# Nanobody variants against a Legionellaceae thioredoxin domain protein

The surface covered by this nanobody, on a thioredoxin domain-containing protein from Legionellaceae, consisted of several loops bordered by helical segments. It offered a mix of hydrophobic side chains, polar groups and backbone available for hydrogen bonding.

Target sequence: MRARIFLGFALAFIIFAADAKESQWLTTMIAEHELSAKQRFVQVSNKNGKSFFSTHGFILFYGSLCPHCKRFAPILKGWANRNKAEVLALSLDNQPLPEFPNFLPATTEWINAAFGSNAINYPALFLVNHKTKALYPVGFGSMTESELHNRMESLIAKVKKYENKGRM

Starting nanobody sequence: EVQLVESGGGVVQPGGSLRLSCAASGFTFSSLIMYWYRQAAGIERELIASINTGGGTDYVDSVKGRFTISRDNSENTMYLQMNSLRAEDTGLYYCAAISLAGISTNQYWGQGTLVTVSS

A model of the two together, with the target as the first chain:
Amino acid sequence: MRARIFLGFALAFIIFAADAKESQWLTTMIAEHELSAKQRFVQVSNKNGKSFFSTHGFILFYGSLCPHCKRFAPILKGWANRNKAEVLALSLDNQPLPEFPNFLPATTEWINAAFGSNAINYPALFLVNHKTKALYPVGFGSMTESELHNRMESLIAKVKKYENKGRM
Amino acid sequence: EVQLVESGGGVVQPGGSLRLSCAASGFTFSSLIMYWYRQAAGIERELIASINTGGGTDYVDSVKGRFTISRDNSENTMYLQMNSLRAEDTGLYYCAAISLAGISTNQYWGQGTLVTVSS
């Protein structure tokens, strides 16, 4: 998919707004936004994870009574700690999880940015670029540690490629 | 399971007021987080207001100070009081709900009620 060059590139958002206006999740992802690849994927997960997470972090939408949220929270916290990734936990019900006592409310602005016109699903995990405010869906529902690891290896590579295209 | 029925839409002059209702059935009402969305012609539906199980509220900037979301757990009904209405408030208004007690529950939607603000 041709990804939009929008937040750091004002002219590009006109182009990508047209492409993504029909896709709610894509518009939301970009809104606030190519063999050697094999080698980079391995290196990214092992060596560049810390530097990647200096510019990127997680957004978690959860409810405090949600069984899947309770199951997923320790998995996410463990992964994030190992990778030096900050997690911003956004509570749908203004209550903490044990893993995330310093939560913020899931405001209407955050829900709109993450889900757009789509139904709210939880737990919902997004990757955020701190500078551009671009959101990238990681997953919905509970993931096992291996599922989260595999997803993040793939997603980090894709996000880096996408964001590099945006520079030129 | 959850059934949501909106009412109270209609035609109103700019500067006027309207009160929307959303009657819920099929779930324990007090366990729902409830929402109002609106959809103007030709654009995507947008969340405009929310009310938590404990009564805490939040609004998008465009309606803050003009719209008030509330709930009456004894009547299984959520309300949207809309004051100082503007032409840009014209659209279909949907109530929606989620329950945090279930395993990966979908968001439930009403059918929508039309609000027209015209001079």
């Amino acid at each position: 998919m041709r990804a939009r060059i929008f937040l750091g590139f004002a002219l590009a958002f006109i182009i990508f707004a047209a492409d993504a206006k029909e896709s709610q999740w894509l518009t939301t992802m970009i809104a606030e936004h190519e063999l050697s690849a094999k080698q980079r994927f391995v290196q990214v997960s092992n060596k560049n994870g810390k530097s990647f997470f200096s510019t990127h972090g997680f957004i978690l939408f959860y409810g405090s009574l949600c069984p899947h949220c309770k199951r997923f929270a320790p998995i996410l916290k463990g992964w994030a700690n190992r990778n030096k990734a900050e997690v911003l936990a956004l509570s749908l019900d203004n209550q903490p999880l044990p893993e995330f006592p310093n939560f913020l409310p899931a405001t209407t602005e955050w829900i709109n940015a993450a889900f757009g016109s789509n139904a709210i699903n939880y737990p919902a995990l997004f990757l955020v670029n701190h500078k551009t405010k671009a959101l990238y869906p990681v997953g919905f529902g509970s993931m096992t540690e291996s599922e989260l690891h595999n997803r993040m290896e793939s997603l980090i590579a894709k996000v880096k490629k996408y964001e590099n295209k945006g520079r030129m | 399971e959850v059934q949501l029925v909106e009412s109270g839409g209609g035609v109103v002059q700019p500067g006027g007021s309207l009160r929307l209702s959303c009657a819920a059935s099929g779930f324990t009402f007090s366990s729902l987080i409830m929402y109002w969305y609106r959809q103007a012609a030709g654009i995507e539906r947008e969340l405009i207001a929310s009310i938590n199980t404990g009564g805490g509220t939040d609004y998008v900037d465009s309606v803050k100070g003009r719209f008030t979301i509330s709930r009456d757990n004894s009547e299984n009904t959520m309300y949207l009081q809309m004051n100082s209405l503007r032409a840009e408030d014209t659209g279909l208004y949907y109530c929606a709900a989620i329950s945090l007690a279930g395993i990966s529950t979908n968001q439930y939607w009403g059918q929508g009620t039309l609000v027209t603000v015209s001079s």

Every structure and effect described here came from computation, and none was checked by experiment. Numbering runs sequentially along each chain and follows no antibody scheme.

At the start, the binder's CDR3 residues I98, S99 and L100 gathered around target Y122, while binder Y35 and Q107 met target I120. Binder I33 and N52 lay against target L92 and D93, and binder L47, D58 and Y59 engaged the helix around target T108. Each variant was made from, and compared with, the best design so far, called the template.

## S99->Y

S99->Y, in CDR3, greatly reduced predicted binding. The serine had hydrogen-bonded through its backbone to target Y122, and the tyrosine variant could not be placed reliably on the target. Since tyrosine has the same backbone groups, the cause may have been an indirect effect on the shape of this particular loop.

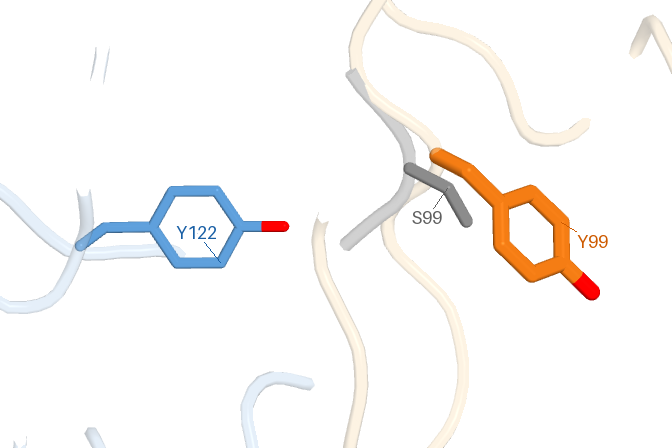
S99->Y near target Y122, overlaid on the template's pose, with the old side chain gray, the new one orange and the target blue. Only one of the repeated predictions is pictured each time, with dashes for its possible hydrogen bonds; the text counts only contacts that most of the models share.

## I98->P + L100->Y

The CDR3 pair I98->P + L100->Y came out far behind in the prediction. Both original residues had rested on target Y122, with L100 also reaching target D93, and no dependable complex emerged without them. Proline restricts the backbone and tyrosine needs more room than leucine, so either could have disturbed the fit.

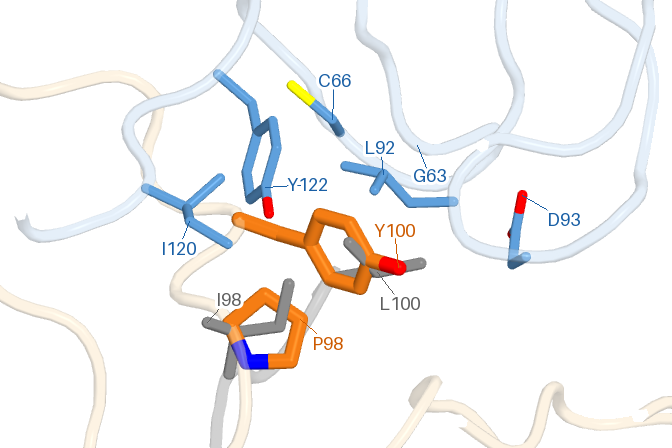
I98->P and L100->Y among target residues including D93, I120 and Y122.

## Y35->I + D58->E + I98->L

With Y35->I + D58->E + I98->L, predicted affinity fell sharply. In the template, Y35 of CDR1 touched target I120, D58 of CDR2 hydrogen-bonded to target T108, and I98 of CDR3 touched target Y122. The variant's position was uncertain. Even conservative exchanges alter reach or branching, but no single mutation could be blamed.

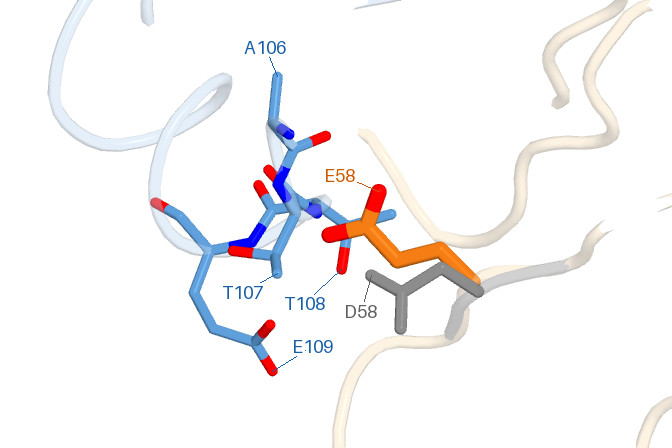
D58->E beside target T107, T108 and E109, superimposed on the template's pose.

## D58->T + I98->T

D58->T + I98->T was predicted to be very harmful. Threonine lacks the carboxylate that binder D58 presented to target T108, and it is smaller and more polar than the isoleucine that covered target Y122. Either loss might explain why no convincing binding mode remained.

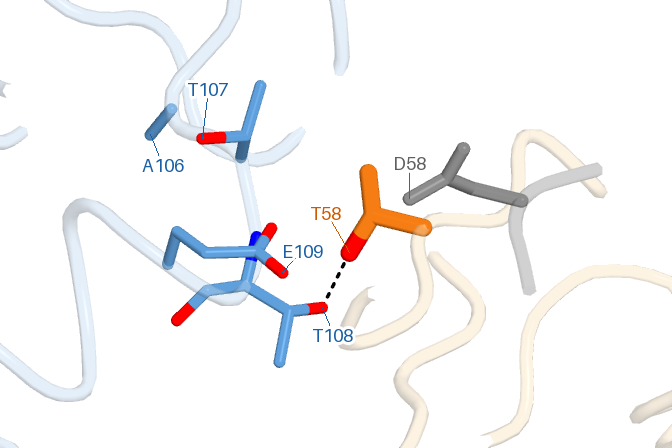
D58->T with the target stretch from A106 to E109.

## I103->L

I103->L improved predicted binding, and this variant became the template. The CDR3 isoleucine had only grazed target H68, whereas leucine settled against the neighboring P67. Binder L100 also gained a main-chain hydrogen bond with the backbone of target C66. Moving the side-chain branch outward probably let the loop sit more snugly against this helical segment.

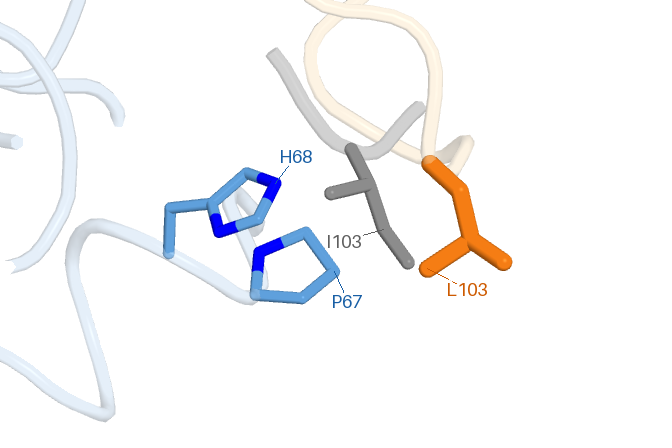
I103->L next to target P67 and H68.

## G56->N

G56->N left predicted binding essentially unchanged and was not carried forward. The CDR2 glycine had made no consistent contact, and asparagine added a hydrogen bond to target N94. Such a bond may do little more than replace the ones both amides would make with water.

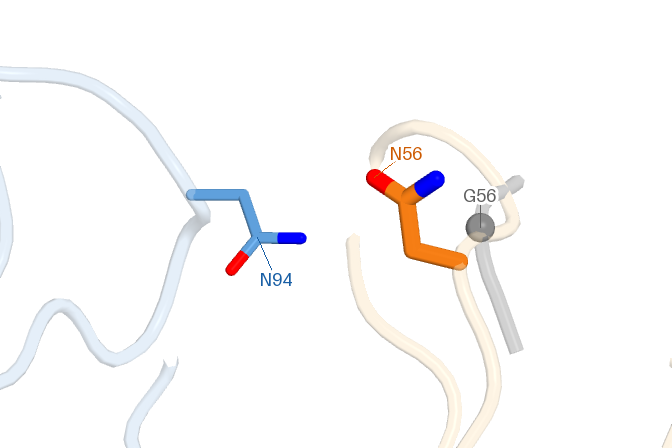
G56->N and target N94.

## S99->Y with L103 in place

On the L103 template, S99->Y sent computed binding steeply down. Where serine had supported a backbone hydrogen bond to target Y122, the variant had no well-defined interface. Leucine at binder position 103 evidently did not help the loop accommodate this ring.

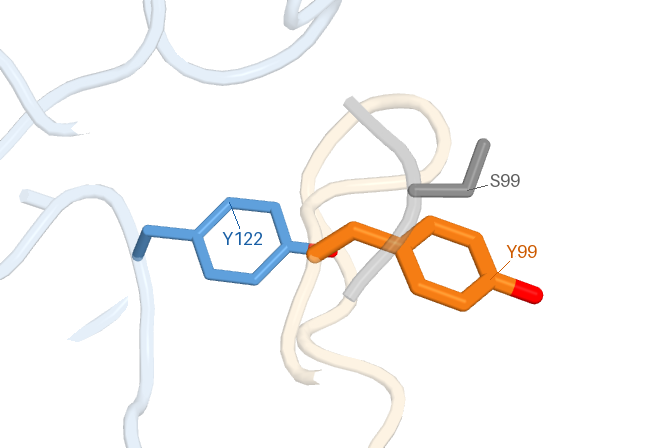
S99->Y and target Y122, with the variant laid over the template's pose.

## Y35->D + N52->Y + L103->I

Predicted affinity fell a long way with Y35->D + N52->Y + L103->I. Aspartate put a charge where the CDR1 tyrosine had met hydrophobic target I120. In CDR2, a large ring replaced an asparagine that now only brushed target L92, D93 and N94, and the third mutation removed the leucine lying on target P67. The complex was too uncertain to separate these plausible costs.

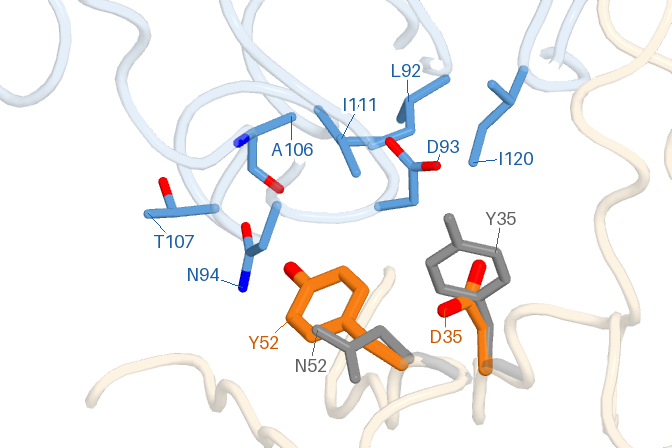
Y35->D and N52->Y overlaid on the template's pose, near target L92, D93, N94, I111 and I120.

## I98->V + L103->F + S104->N

I98->V + L103->F + S104->N, all in CDR3, greatly reduced predicted binding. Binder I98 had leaned on target Y122, the backbone of binder S104 had bonded to that same tyrosine, and binder L103 had covered target P67. No trustworthy placement was found. Lost packing from valine or crowding from the larger replacements could have contributed.

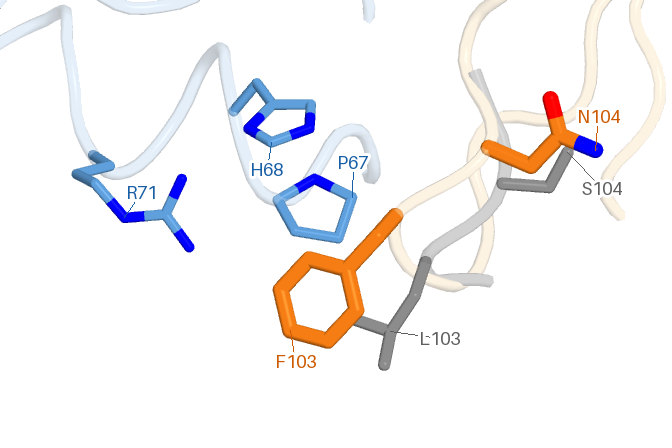
L103->F and S104->N with target P67, H68 and R71.

## G56->N + S99->Y

The combination G56->N + S99->Y finished far behind the template in the prediction. Binder G56 had no regular partner, while the backbone of S99 had bonded to target Y122. The variant's contacts could not be read reliably, but the single mutations on this template pointed to S99->Y as the likely cause.

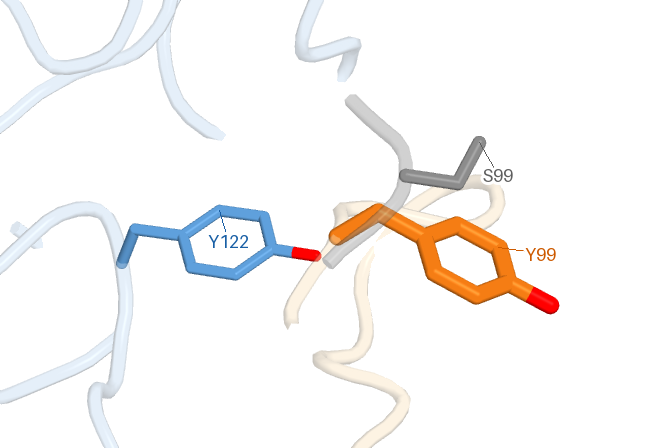
S99->Y from the double variant, superimposed on the template's pose beside target Y122.

## D58->Y + Y59->A + L100->I

Computed binding went down sharply for D58->Y + Y59->A + L100->I. Binder D58 and the backbone of Y59 had both hydrogen-bonded to target T108. Binder L100 had nestled among target G63, D93 and Y122 while bonding to the backbone of target C66. With both CDR2 and CDR3 altered, the docking became uncertain and the responsible mutation could not be identified.

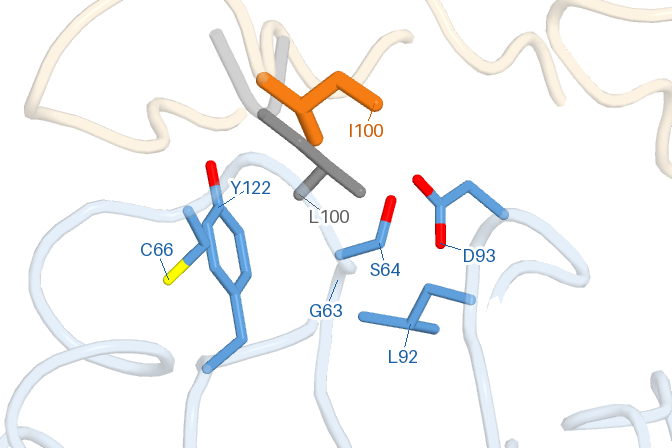
L100->I laid onto the template's pose, among target residues including G63, C66, D93 and Y122.

## S50->G + S99->R + L103->P

Predicted affinity rose with S50->G + S99->R + L103->P, and all three mutations passed into the template. Glycine in CDR2 skimmed target T108 just as serine had, and arginine preserved the backbone hydrogen bond to target Y122. Proline exchanged leucine's packing against target P67 for a backbone hydrogen bond to target H68.

Elsewhere, binder Y35 gained contact with target I111, and binder T105 bonded to target N121. This suggested a reseating of the interface, perhaps helped by proline's restraint on CDR3, although no mutation was tested alone.

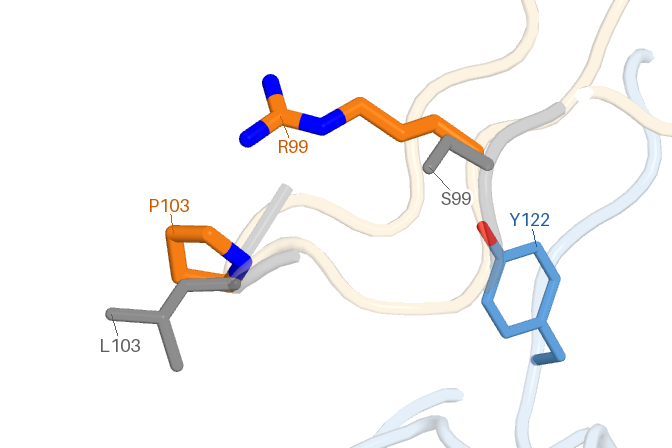
S99->R and L103->P with target Y122, the previous binder laid onto the variant's pose.

## L100->V

L100->V was predicted to be harmful. The CDR3 leucine had touched target D93 and Y122, whereas valine kept D93, picked up target L65 and lost Y122. Binder T105 also lost its contacts with target N121 and Y122, though binder S104 gained a main-chain hydrogen bond to the latter. Valine was probably too short to span the site as leucine did.

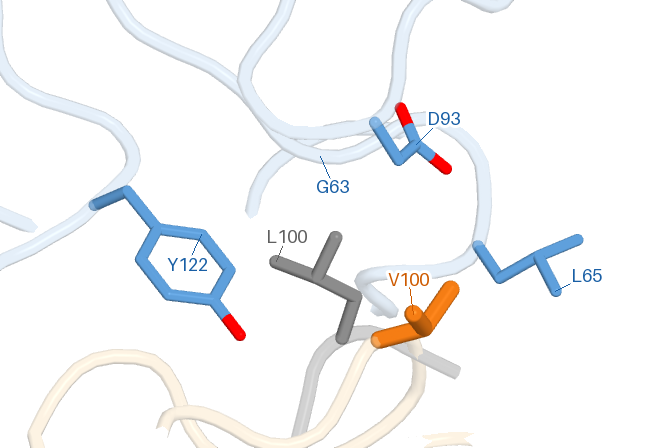
L100->V amid target G63, L65, D93 and Y122.

## D58->T

D58->T alone reduced predicted binding severely. The CDR2 aspartate had lain against target T107 and T108, hydrogen-bonding to both the backbone and side chain of T108. With threonine, the binder found no reliable position. A carboxylate is well suited to accepting such bonds at the start of a helix, and a shorter, neutral side chain apparently could not substitute.

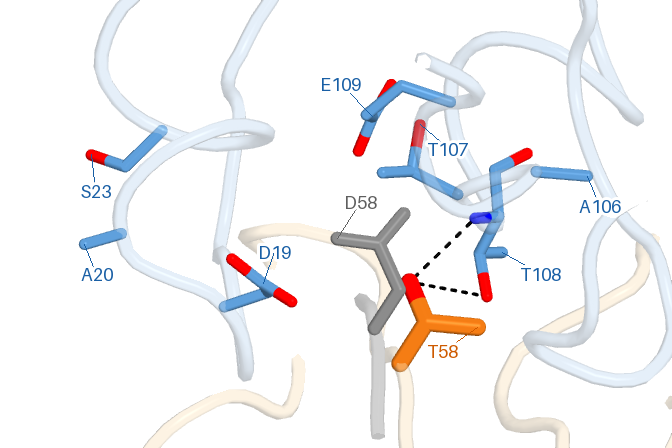
D58->T with target A106 to E109, along with D19, A20 and S23.

## D58->L + Y59->H + L100->W

D58->L + Y59->H + L100->W brought a large fall in predicted affinity. Leucine could not reproduce the aspartate's side-chain bonds to target T108, and tryptophan may have crowded the space by target D93 and Y122. Binder Y59 had bonded to target T108 through its backbone, making histidine's effect harder to judge. Without a credible complex, these explanations remained tentative.

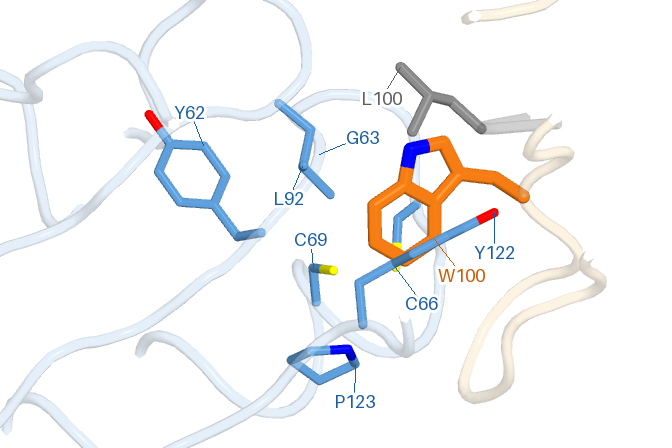
L100->W overlaid on the template's pose, near target residues including Y62, C66, C69 and Y122.

## G56->Y + R99->Y

G56->Y + R99->Y came out ahead in the prediction and became the template. In CDR2, the new ring lay against target P105, where glycine had offered no lasting contact. In CDR3, Y99 lost the backbone hydrogen bond to target Y122 and hardly touched it, and binder T105 lost its contacts with target N121 and Y122.

Aromatic rings pack well on proline, so Y56 was a plausible source of the gain, but the pair was never separated. The contacts did not explain why Y99 was now tolerated. The intervening changes, including P103, may have altered the loop's requirements.

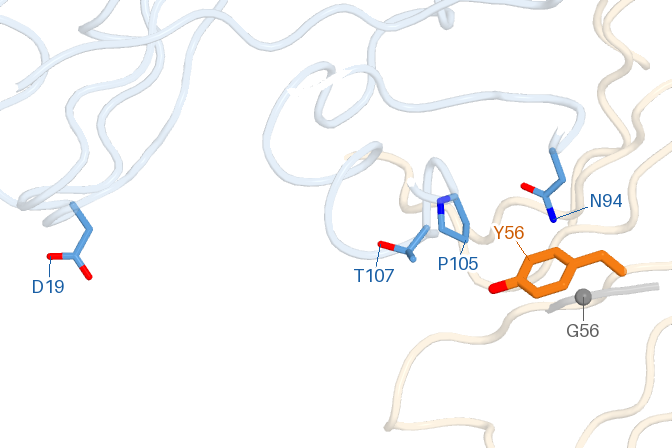
G56->Y with target D19, N94, P105 and T107.

## The resulting design

This last variant was the best overall, with predicted binding far above that of the start. It differed from the starting sequence by S50->G + G56->Y + S99->Y + I103->P.

Final nanobody sequence: EVQLVESGGGVVQPGGSLRLSCAASGFTFSSLIMYWYRQAAGIERELIAGINTGGYTDYVDSVKGRFTISRDNSENTMYLQMNSLRAEDTGLYYCAAIYLAGPSTNQYWGQGTLVTVSS

In the final model, binder S104, T105 and N106 made backbone hydrogen bonds to target Y122, and binder Q107 bonded to the backbone of target I120. The framework also contributed, with E44 on target S117, L47 on target T108 and I111, and W109 on target A119.

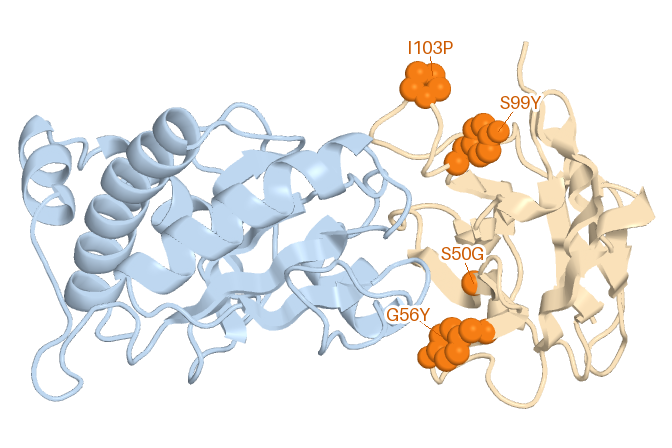
The whole final complex, with the target pale blue, the binder pale orange and side chains that differ from the start as orange spheres.

## What this target wants from a binder

The predictions favored aspartate at binder position 58, bonded to target T108, and leucine at 100, reaching between target D93 and Y122. Single mutations supported both choices. They also favored keeping binder Y35 and I98 over target I111, I120 and Y122, although those positions changed only in combinations.

At binder position 103, leucine was preferred to isoleucine, and proline belonged to a still better combination. At 56, a tyrosine against target P105 accompanied a gain, whereas an added hydrogen bond from asparagine made no clear difference.

The predictions argued against replacing binder D58, shortening L100 or changing several core contacts together. Tyrosine at binder position 99 called for caution, since it was accepted only alongside G50, Y56 and P103.